Client: The site on this bacterial HicB family protein mixes acidic side chains with exposed hydrophobic ones, spread over a helix, strands and loops. How does a binder cover the greasy parts while also accommodating the charges?

Target sequence: MDKRQTAVQTDKYTYRVSYSEDDKEYVGLCAEFPSLSWLDASRDKAFAGIQTLVSEVVEDMRNTGEDIPEPLSLKKYSGKFMVHIPP

Starting minibinder: SAFREEINRVHRAFYLLYERLRKRGMSPDELREFFREAFAEAFRLFMQRARSERERALVEKIIGRMFRNLMDLIAQQ

Structure prediction before any mutation:
Amino acid sequence: MDKRQTAVQTDKYTYRVSYSEDDKEYVGLCAEFPSLSWLDASRDKAFAGIQTLVSEVVEDMRNTGEDIPEPLSLKKYSGKFMVHIPP
Amino acid sequence: SAFREEINRVHRAFYLLYERLRKRGMSPDELREFFREAFAEAFRLFMQRARSERERALVEKIIGRMFRNLMDLIAQQ
Repeated sequence: MDKRQTAVQTDKYTYRVSYSEDDKEYVGLCAEFPSLSWLDASRDKAFAGIQTLVSEVVEDMRNTGEDIPEPLSLKKYSGKFMVHIPP
Repeated sequence: SAFREEINRVHRAFYLLYERLRKRGMSPDELREFFREAFAEAFRLFMQRARSERERALVEKIIGRMFRNLMDLIAQQ
């Protein structure tokens, strides 16, 4: 059995890439980790860089037992989860 | 580049440290002071290793953004 209970699928995180005029480079960001960024002159490399960085941070957190953020996309599906059948 | 990747990987160390200190009860003011010093040291170390104006600019951009982002995160506590 793998460690499914501790594996968070980082490909479900919300990533953004935008050009920063101040930095004159593309900035890769992840909503679940607002302090992390990856700057690169290439948009594709900024996107790949932030994904790799987040994956490595999550692995480090798993190894140290830190709480790993739940993907925001899973919270947005909680509408069905929040539907209660009253007793 | 390898230099850019090393600078960007400071995020790993600082984010993990931030989470641990926060969970141990360090206040926002204590966190700001601690990381102000930590970012100053990271800046100094990478500037010592920079071999060109381009690499010095990278240190300024990347460390500067990391600092602002982490300070914003602390402020949202």

Consultant: The starting design uses its first and third helices. The first runs past the target's W38, L36 and L53 toward E56, D60 and E66, while the third meets D23, L39 and S35. All structures and outcomes here are computed, with each effect judged by comparing predicted interfaces, and nothing is measured.

Client: The binder's N69, in the third helix, rests against the target's S35. What does N69->L do?

Consultant: Predicted affinity is higher, and this becomes the best design so far. Leucine meets the same serine, so the contacts alone do not explain the gain. It may cover this loop without the cost of shielding a polar amide from water.

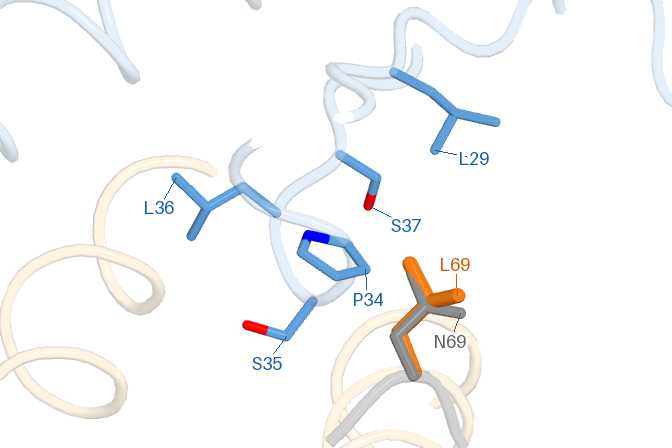
N69->L beside the target's P34, S35 and L36, with the old side chain gray, the new one orange and target residues blue. These views use one predicted model apiece and draw its polar contacts as dashes; some don't hold up in repeat predictions, and the text doesn't count them.

Client: On the same helix, the binder's I62 leans on the target's L39. What about I62->R?

Consultant: Predicted affinity drops sharply, so isoleucine stays. The mutant cannot be placed reliably on the target. A long, charged side chain is probably a poor substitute in a hydrophobic contact.

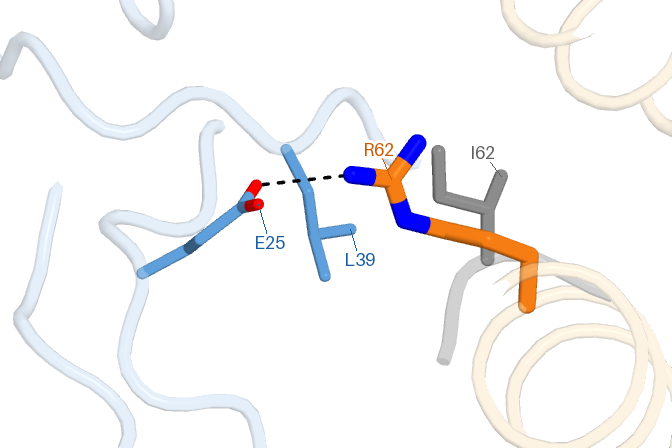
I62->R with the target's E25 and L39.

Client: In the first helix, the binder's H11 touches the target's L36, S37 and L53, and hydrogen bonds to S37. How does H11->A fare?

Consultant: Predicted affinity is much higher, and A11 joins L69 in the best design so far. Alanine touches only L36. The histidine ring may have been crowding the interface, at a cost its hydrogen bonding did not repay.

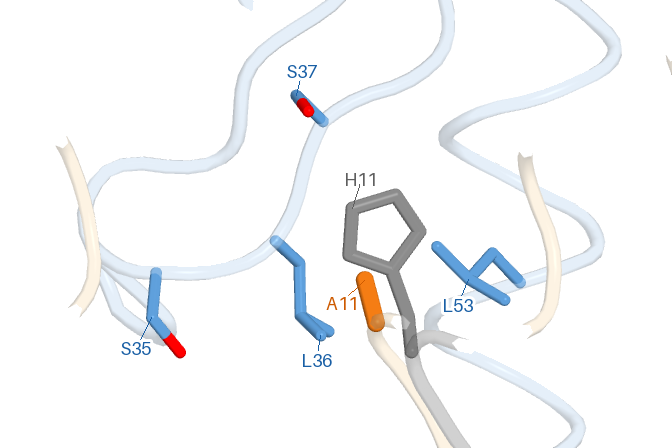
H11->A with the target's S35, L36, S37 and L53.

Client: The binder's K61, in the third helix, hydrogen bonds to the backbone of the target's D23 and forms a salt bridge with E25. What happens with K61->L?

Consultant: The mutant is set aside, with far lower predicted affinity and no dependable binding pose. Leucine can supply neither the hydrogen bond nor the charge that this acidic patch seems to need.

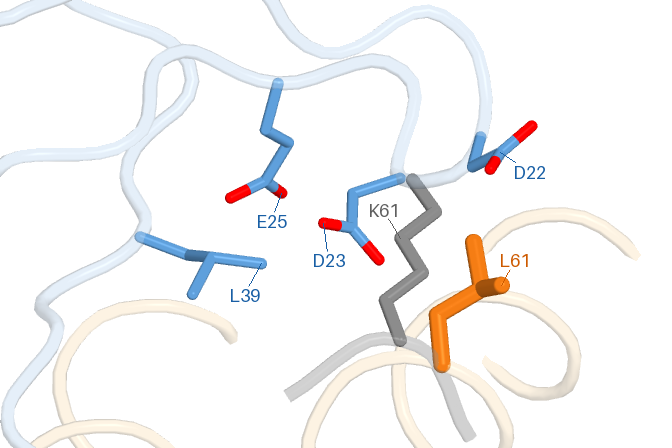
K61->L near the target's D22, D23, E25 and L39.

Client: And K61->E, in place of that same lysine by the target's D23 and E25?

Consultant: Predicted affinity is again much lower, and the placement uncertain. Glutamate would be expected to repel those acids. Together, the two mutants suggest that positive charge matters here, so lysine remains.

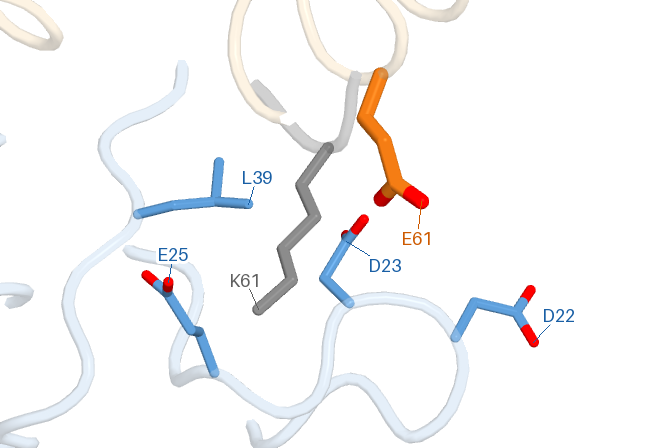
K61->E near the target's D22, D23, E25 and L39.

Client: The binder's E19, in the first helix, only grazes the target's E66. What comes of E19->R?

Consultant: A steep fall in predicted affinity, so it is not adopted. Arginine might look like a natural partner for E66, but no trustworthy complex emerges. Its bulk, or its charge near the binder's K23, could be responsible, though the contacts cannot say.

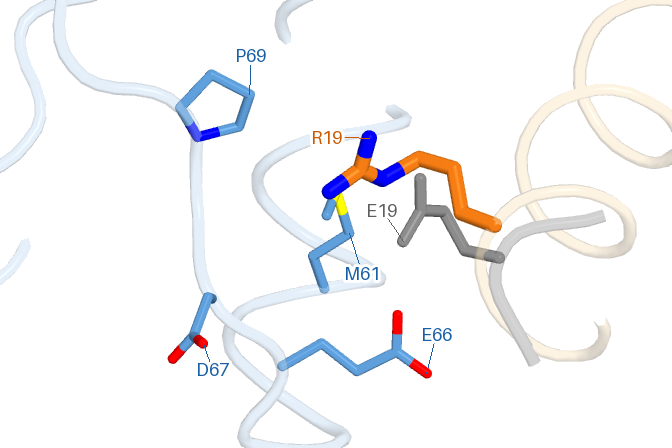
E19->R laid onto the earlier design's pose, with the target's M61, E66, D67 and P69.

Client: The binder's R12 lies along the target's helix at E56 and V57, with salt bridges to E56 and D60. What about R12->M?

Consultant: Predicted affinity is essentially unchanged, and the best design so far keeps arginine. Methionine lies against the target's L53, E56, V57 and D60, while the binder's K23 gains a salt bridge to E66. A long nonpolar chain, perhaps helped by that distant pairing, appears to make up for the lost charge.

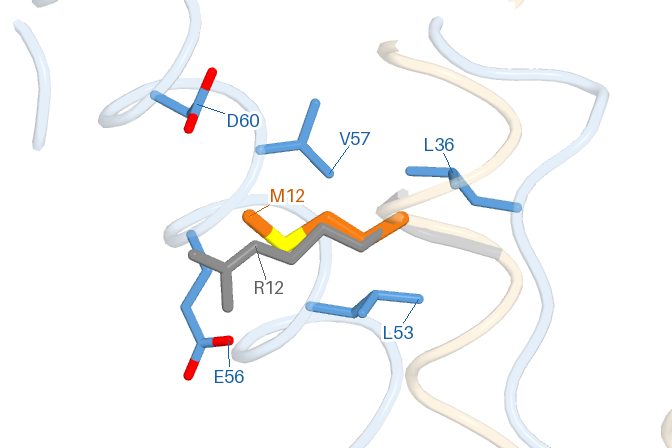
R12->M with the target's L36, L53, E56, V57 and D60.

Client: Back at the binder's L69, which sits against the target's S35, what does L69->K do?

Consultant: It lowers predicted affinity greatly, and leucine is kept. The binder has no well-defined position on the target. Lysine may be bringing an unpaired charge close to the hydrophobic L29 and L36 of the target.

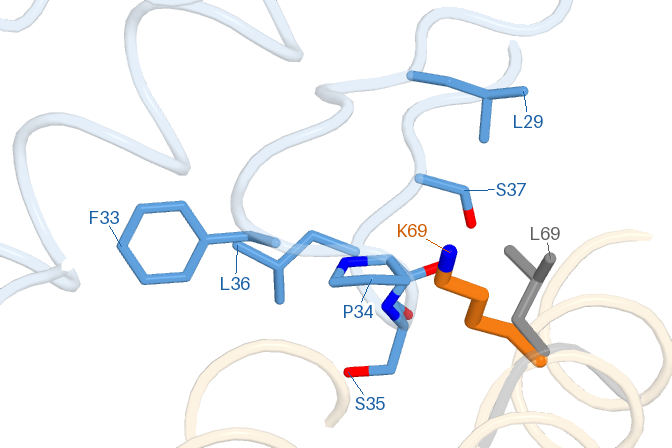
L69->K laid onto the earlier design's pose, with the target's L29 and the stretch from F33 to S37.

Client: The binder's N8, in the first helix, touches the target's W38 and hydrogen bonds to the backbone of L39. How does N8->W fare?

Consultant: Predicted affinity is far lower, with no convincing pose, so N8 stays. Tryptophan is probably too large to approach the strand as asparagine does, and would forfeit the amide's hydrogen bond.

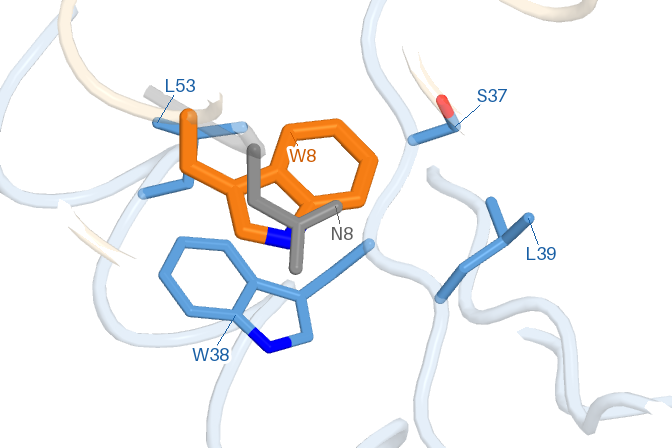
N8->W laid onto the earlier design's pose, with the target's S37, W38, L39 and L53.

Client: Would N8->F differ, with a smaller ring replacing that asparagine by the target's W38 and L39?

Consultant: This mutant is also dropped, its predicted affinity much lower and its pose unresolved. Both results suggest that a compact side chain able to bond to the backbone is worth more than an aromatic partner for W38.

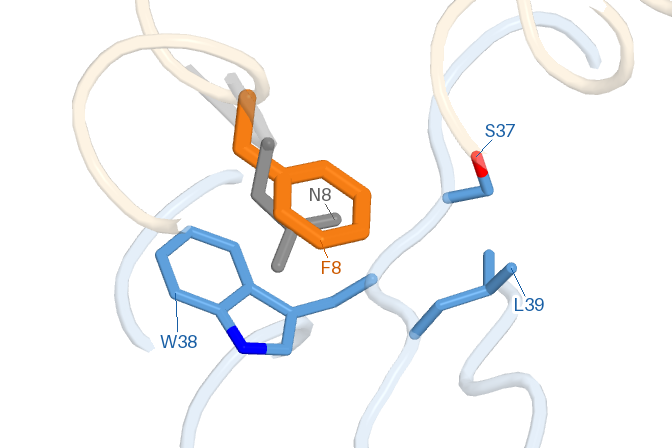
N8->F laid onto the earlier design's pose, with the target's S37, W38 and L39.

Client: Next door, the binder's R9 contacts the target's W38 and forms a salt bridge with E56. What about R9->L?

Consultant: The loss in predicted affinity is large, and arginine stays. Leucine still touches W38, but the salt bridge is gone, which is the likeliest cause. Elsewhere, the binder's L73 gains contact with the target's S35, and K61 no longer rests against E25.

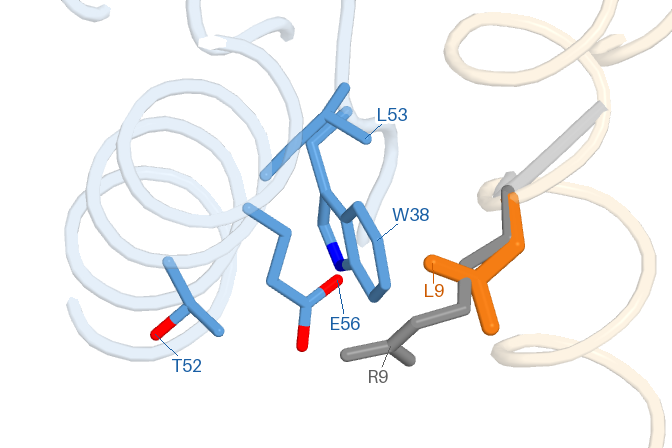
R9->L with the target's W38, T52, L53 and E56.

Client: The binder's L16, further along that helix, lies against the target's D60 and M61. What does L16->E bring?

Consultant: Much lower predicted affinity, so leucine is retained. The mutant finds no reliable fit, plausibly because it trades a nonpolar contact with M61 for a negative charge beside D60.

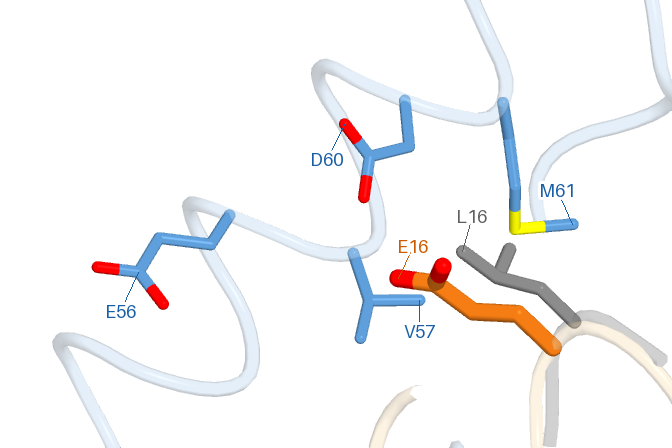
L16->E laid onto the earlier design's pose, with the target's E56, V57, D60 and M61.

Client: In the third helix, the binder's R65 hydrogen bonds to the target's S20, pairs with D23 and touches V27 and L39. What happens with R65->T?

Consultant: Predicted affinity falls a long way, and R65 stays. The complex becomes too uncertain to read contacts from. Threonine presumably lacks both the length to cross the hydrophobic residues and the charge to pair with D23.

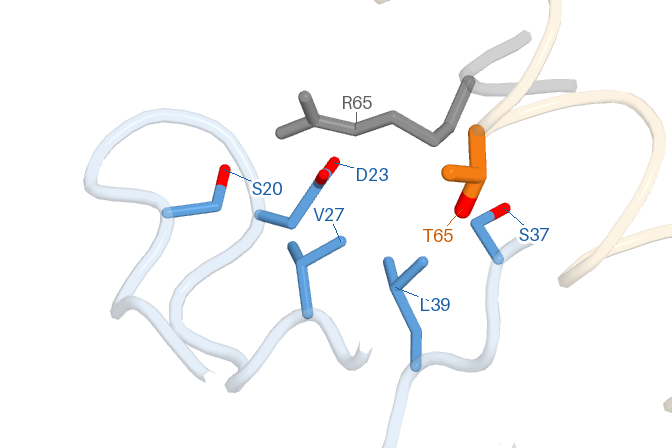
R65->T with the target's S20, D23, V27, S37 and L39.

Client: What about L69->I, swapping the binder's leucine against the target's S35 for its isomer?

Consultant: Predicted affinity is far lower, so leucine holds its place. Isoleucine still reaches S35, but the binder's L70 loses its contact with that serine. Hydrophobicity alone seems insufficient, and branching close to the backbone may disturb how the helix sits on the loop.

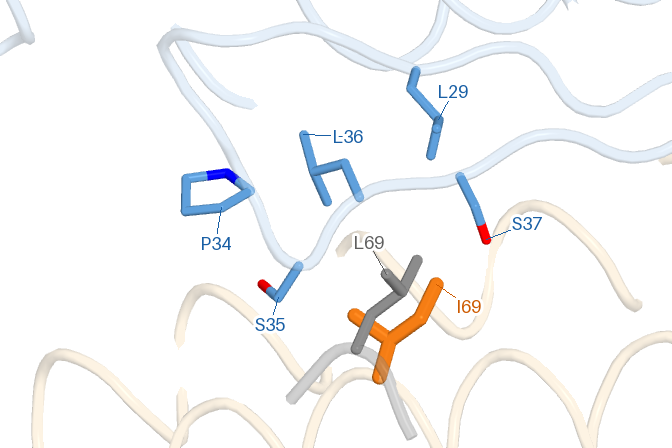
L69->I with the target's L29, P34, S35, L36 and S37.

Client: The binder's E19 still has only its glancing contact with the target's E66. How does E19->V fare?

Consultant: Predicted affinity is higher, and V19 is carried into the best design so far. Valine settles against E66, and the binder's K23 gains a salt bridge to that same glutamate. A small neutral side chain may remove repulsion while leaving K23 the access that arginine could have blocked.

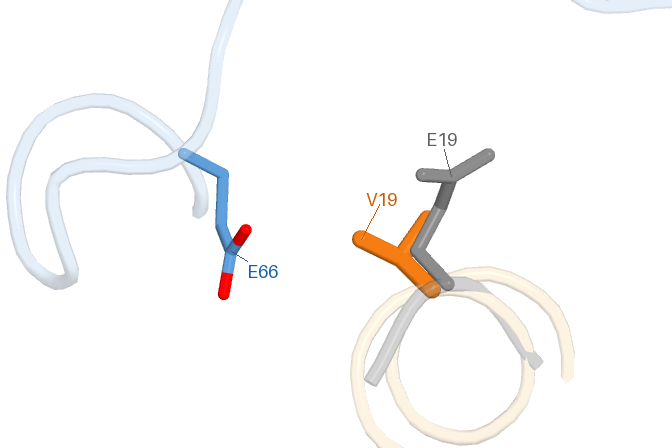
E19->V with the target's E66.

Client: And R9->Q, at the binder's arginine that touches the target's W38 and pairs with E56?

Consultant: This mutant has much lower predicted affinity and no settled pose, and is not kept. Since neither leucine nor polar glutamine can stand in, arginine's charge and reach probably both count.

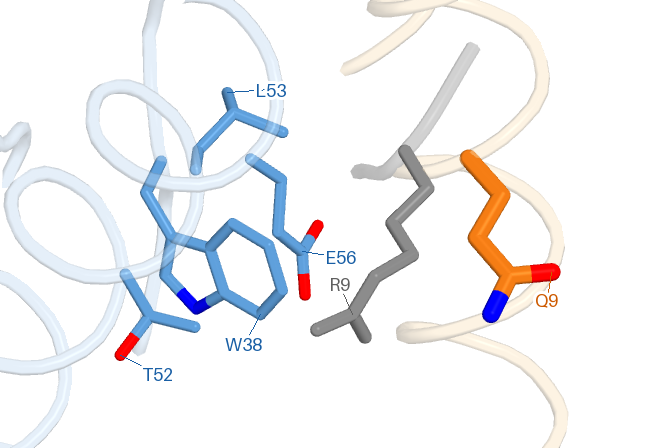
R9->Q laid onto the earlier design's pose, with the target's W38, T52, L53 and E56.

Client: The binder's F67, in the third helix, has no consistent contact with the target. What does F67->K do?

Consultant: Predicted affinity is much lower, and phenylalanine stays. No reliable complex is predicted, which interface contacts cannot explain. F67 may support the binder's own core, where lysine would be costly.

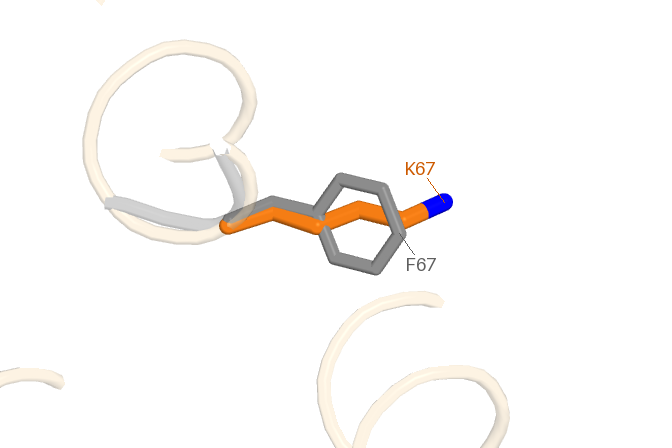
F67->K laid onto the earlier design's pose, with no target residue close enough to be drawn.

Client: The binder's R12 now touches the target's L53, E56 and V57, and keeps its salt bridges to E56 and D60. What about R12->N?

Consultant: Predicted affinity drops heavily, so arginine remains. Asparagine instead touches the target's L36 and L53 and hydrogen bonds to the backbone of S37. The binder's A11, Y15 and L70 lose contact with the target's L36, M61 and S35, respectively. Because methionine was tolerated, length along the target's helix seems to matter more than charge.

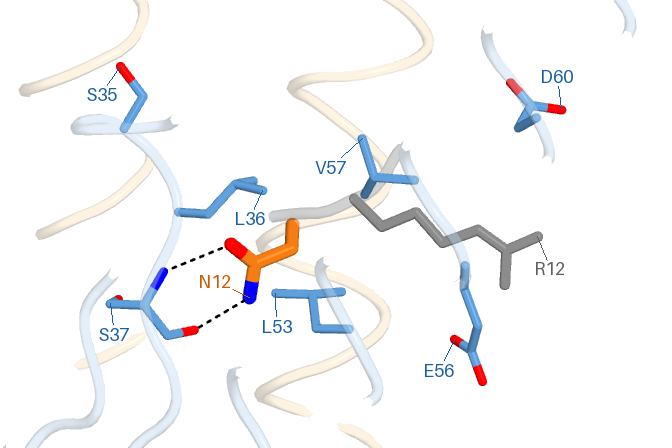
R12->N with the target's S35, L36, S37, L53, E56, V57 and D60.

Client: Which design comes out best overall?

Consultant: The one carrying H11->A/E19->V/N69->L. Its predicted affinity is far higher than that of the starting design, and its interface is modelled with confidence.

Final sequence: SAFREEINRVARAFYLLYVRLRKRGMSPDELREFFREAFAEAFRLFMQRARSERERALVEKIIGRMFRLLMDLIAQQ

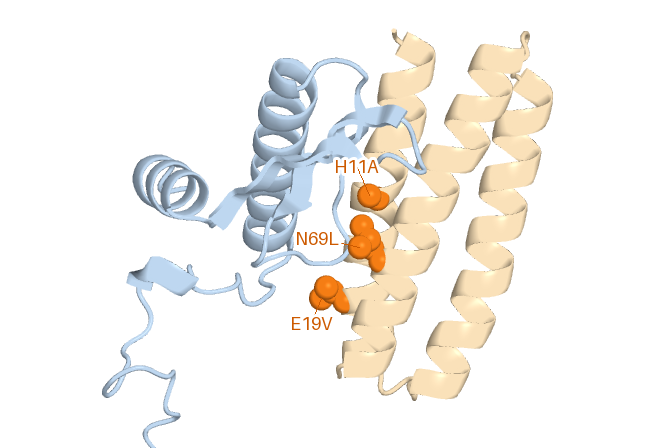
The whole final complex, with the target pale blue, the binder pale orange and side chains that differ from the start as orange spheres.

Client: So what does this target want from a binder?

Consultant: The predictions favor positive charges that reach its acids: the binder's R9 to E56, K61 to E25 and R65 to D23. Binder position 12 needs a long side chain along the target's helix, with arginine and methionine about equal. Position 8 suits a compact amide that bonds to the backbone of the target's L39.

Between these, the predictions favor carefully sized nonpolar residues on the binder: alanine at 11, leucine at 16, valine at 19, isoleucine at 62 and leucine, rather than isoleucine, at 69. The binder's R4, E5, Y15 and K23 also contribute contacts, with Y15 covering the target's F33, L36, V57 and M61, but their importance is untested.

What the predictions disfavor on the binder is aromatic bulk at 8 or 11, shorter side chains at 9, 12 or 65, and glutamate facing the target's acids at 16, 19 or 61. They also argue against arginine at 19 or 62 and lysine at 67 or 69, so even on this acidic target, positive charge appears useful only where it fits and finds a partner.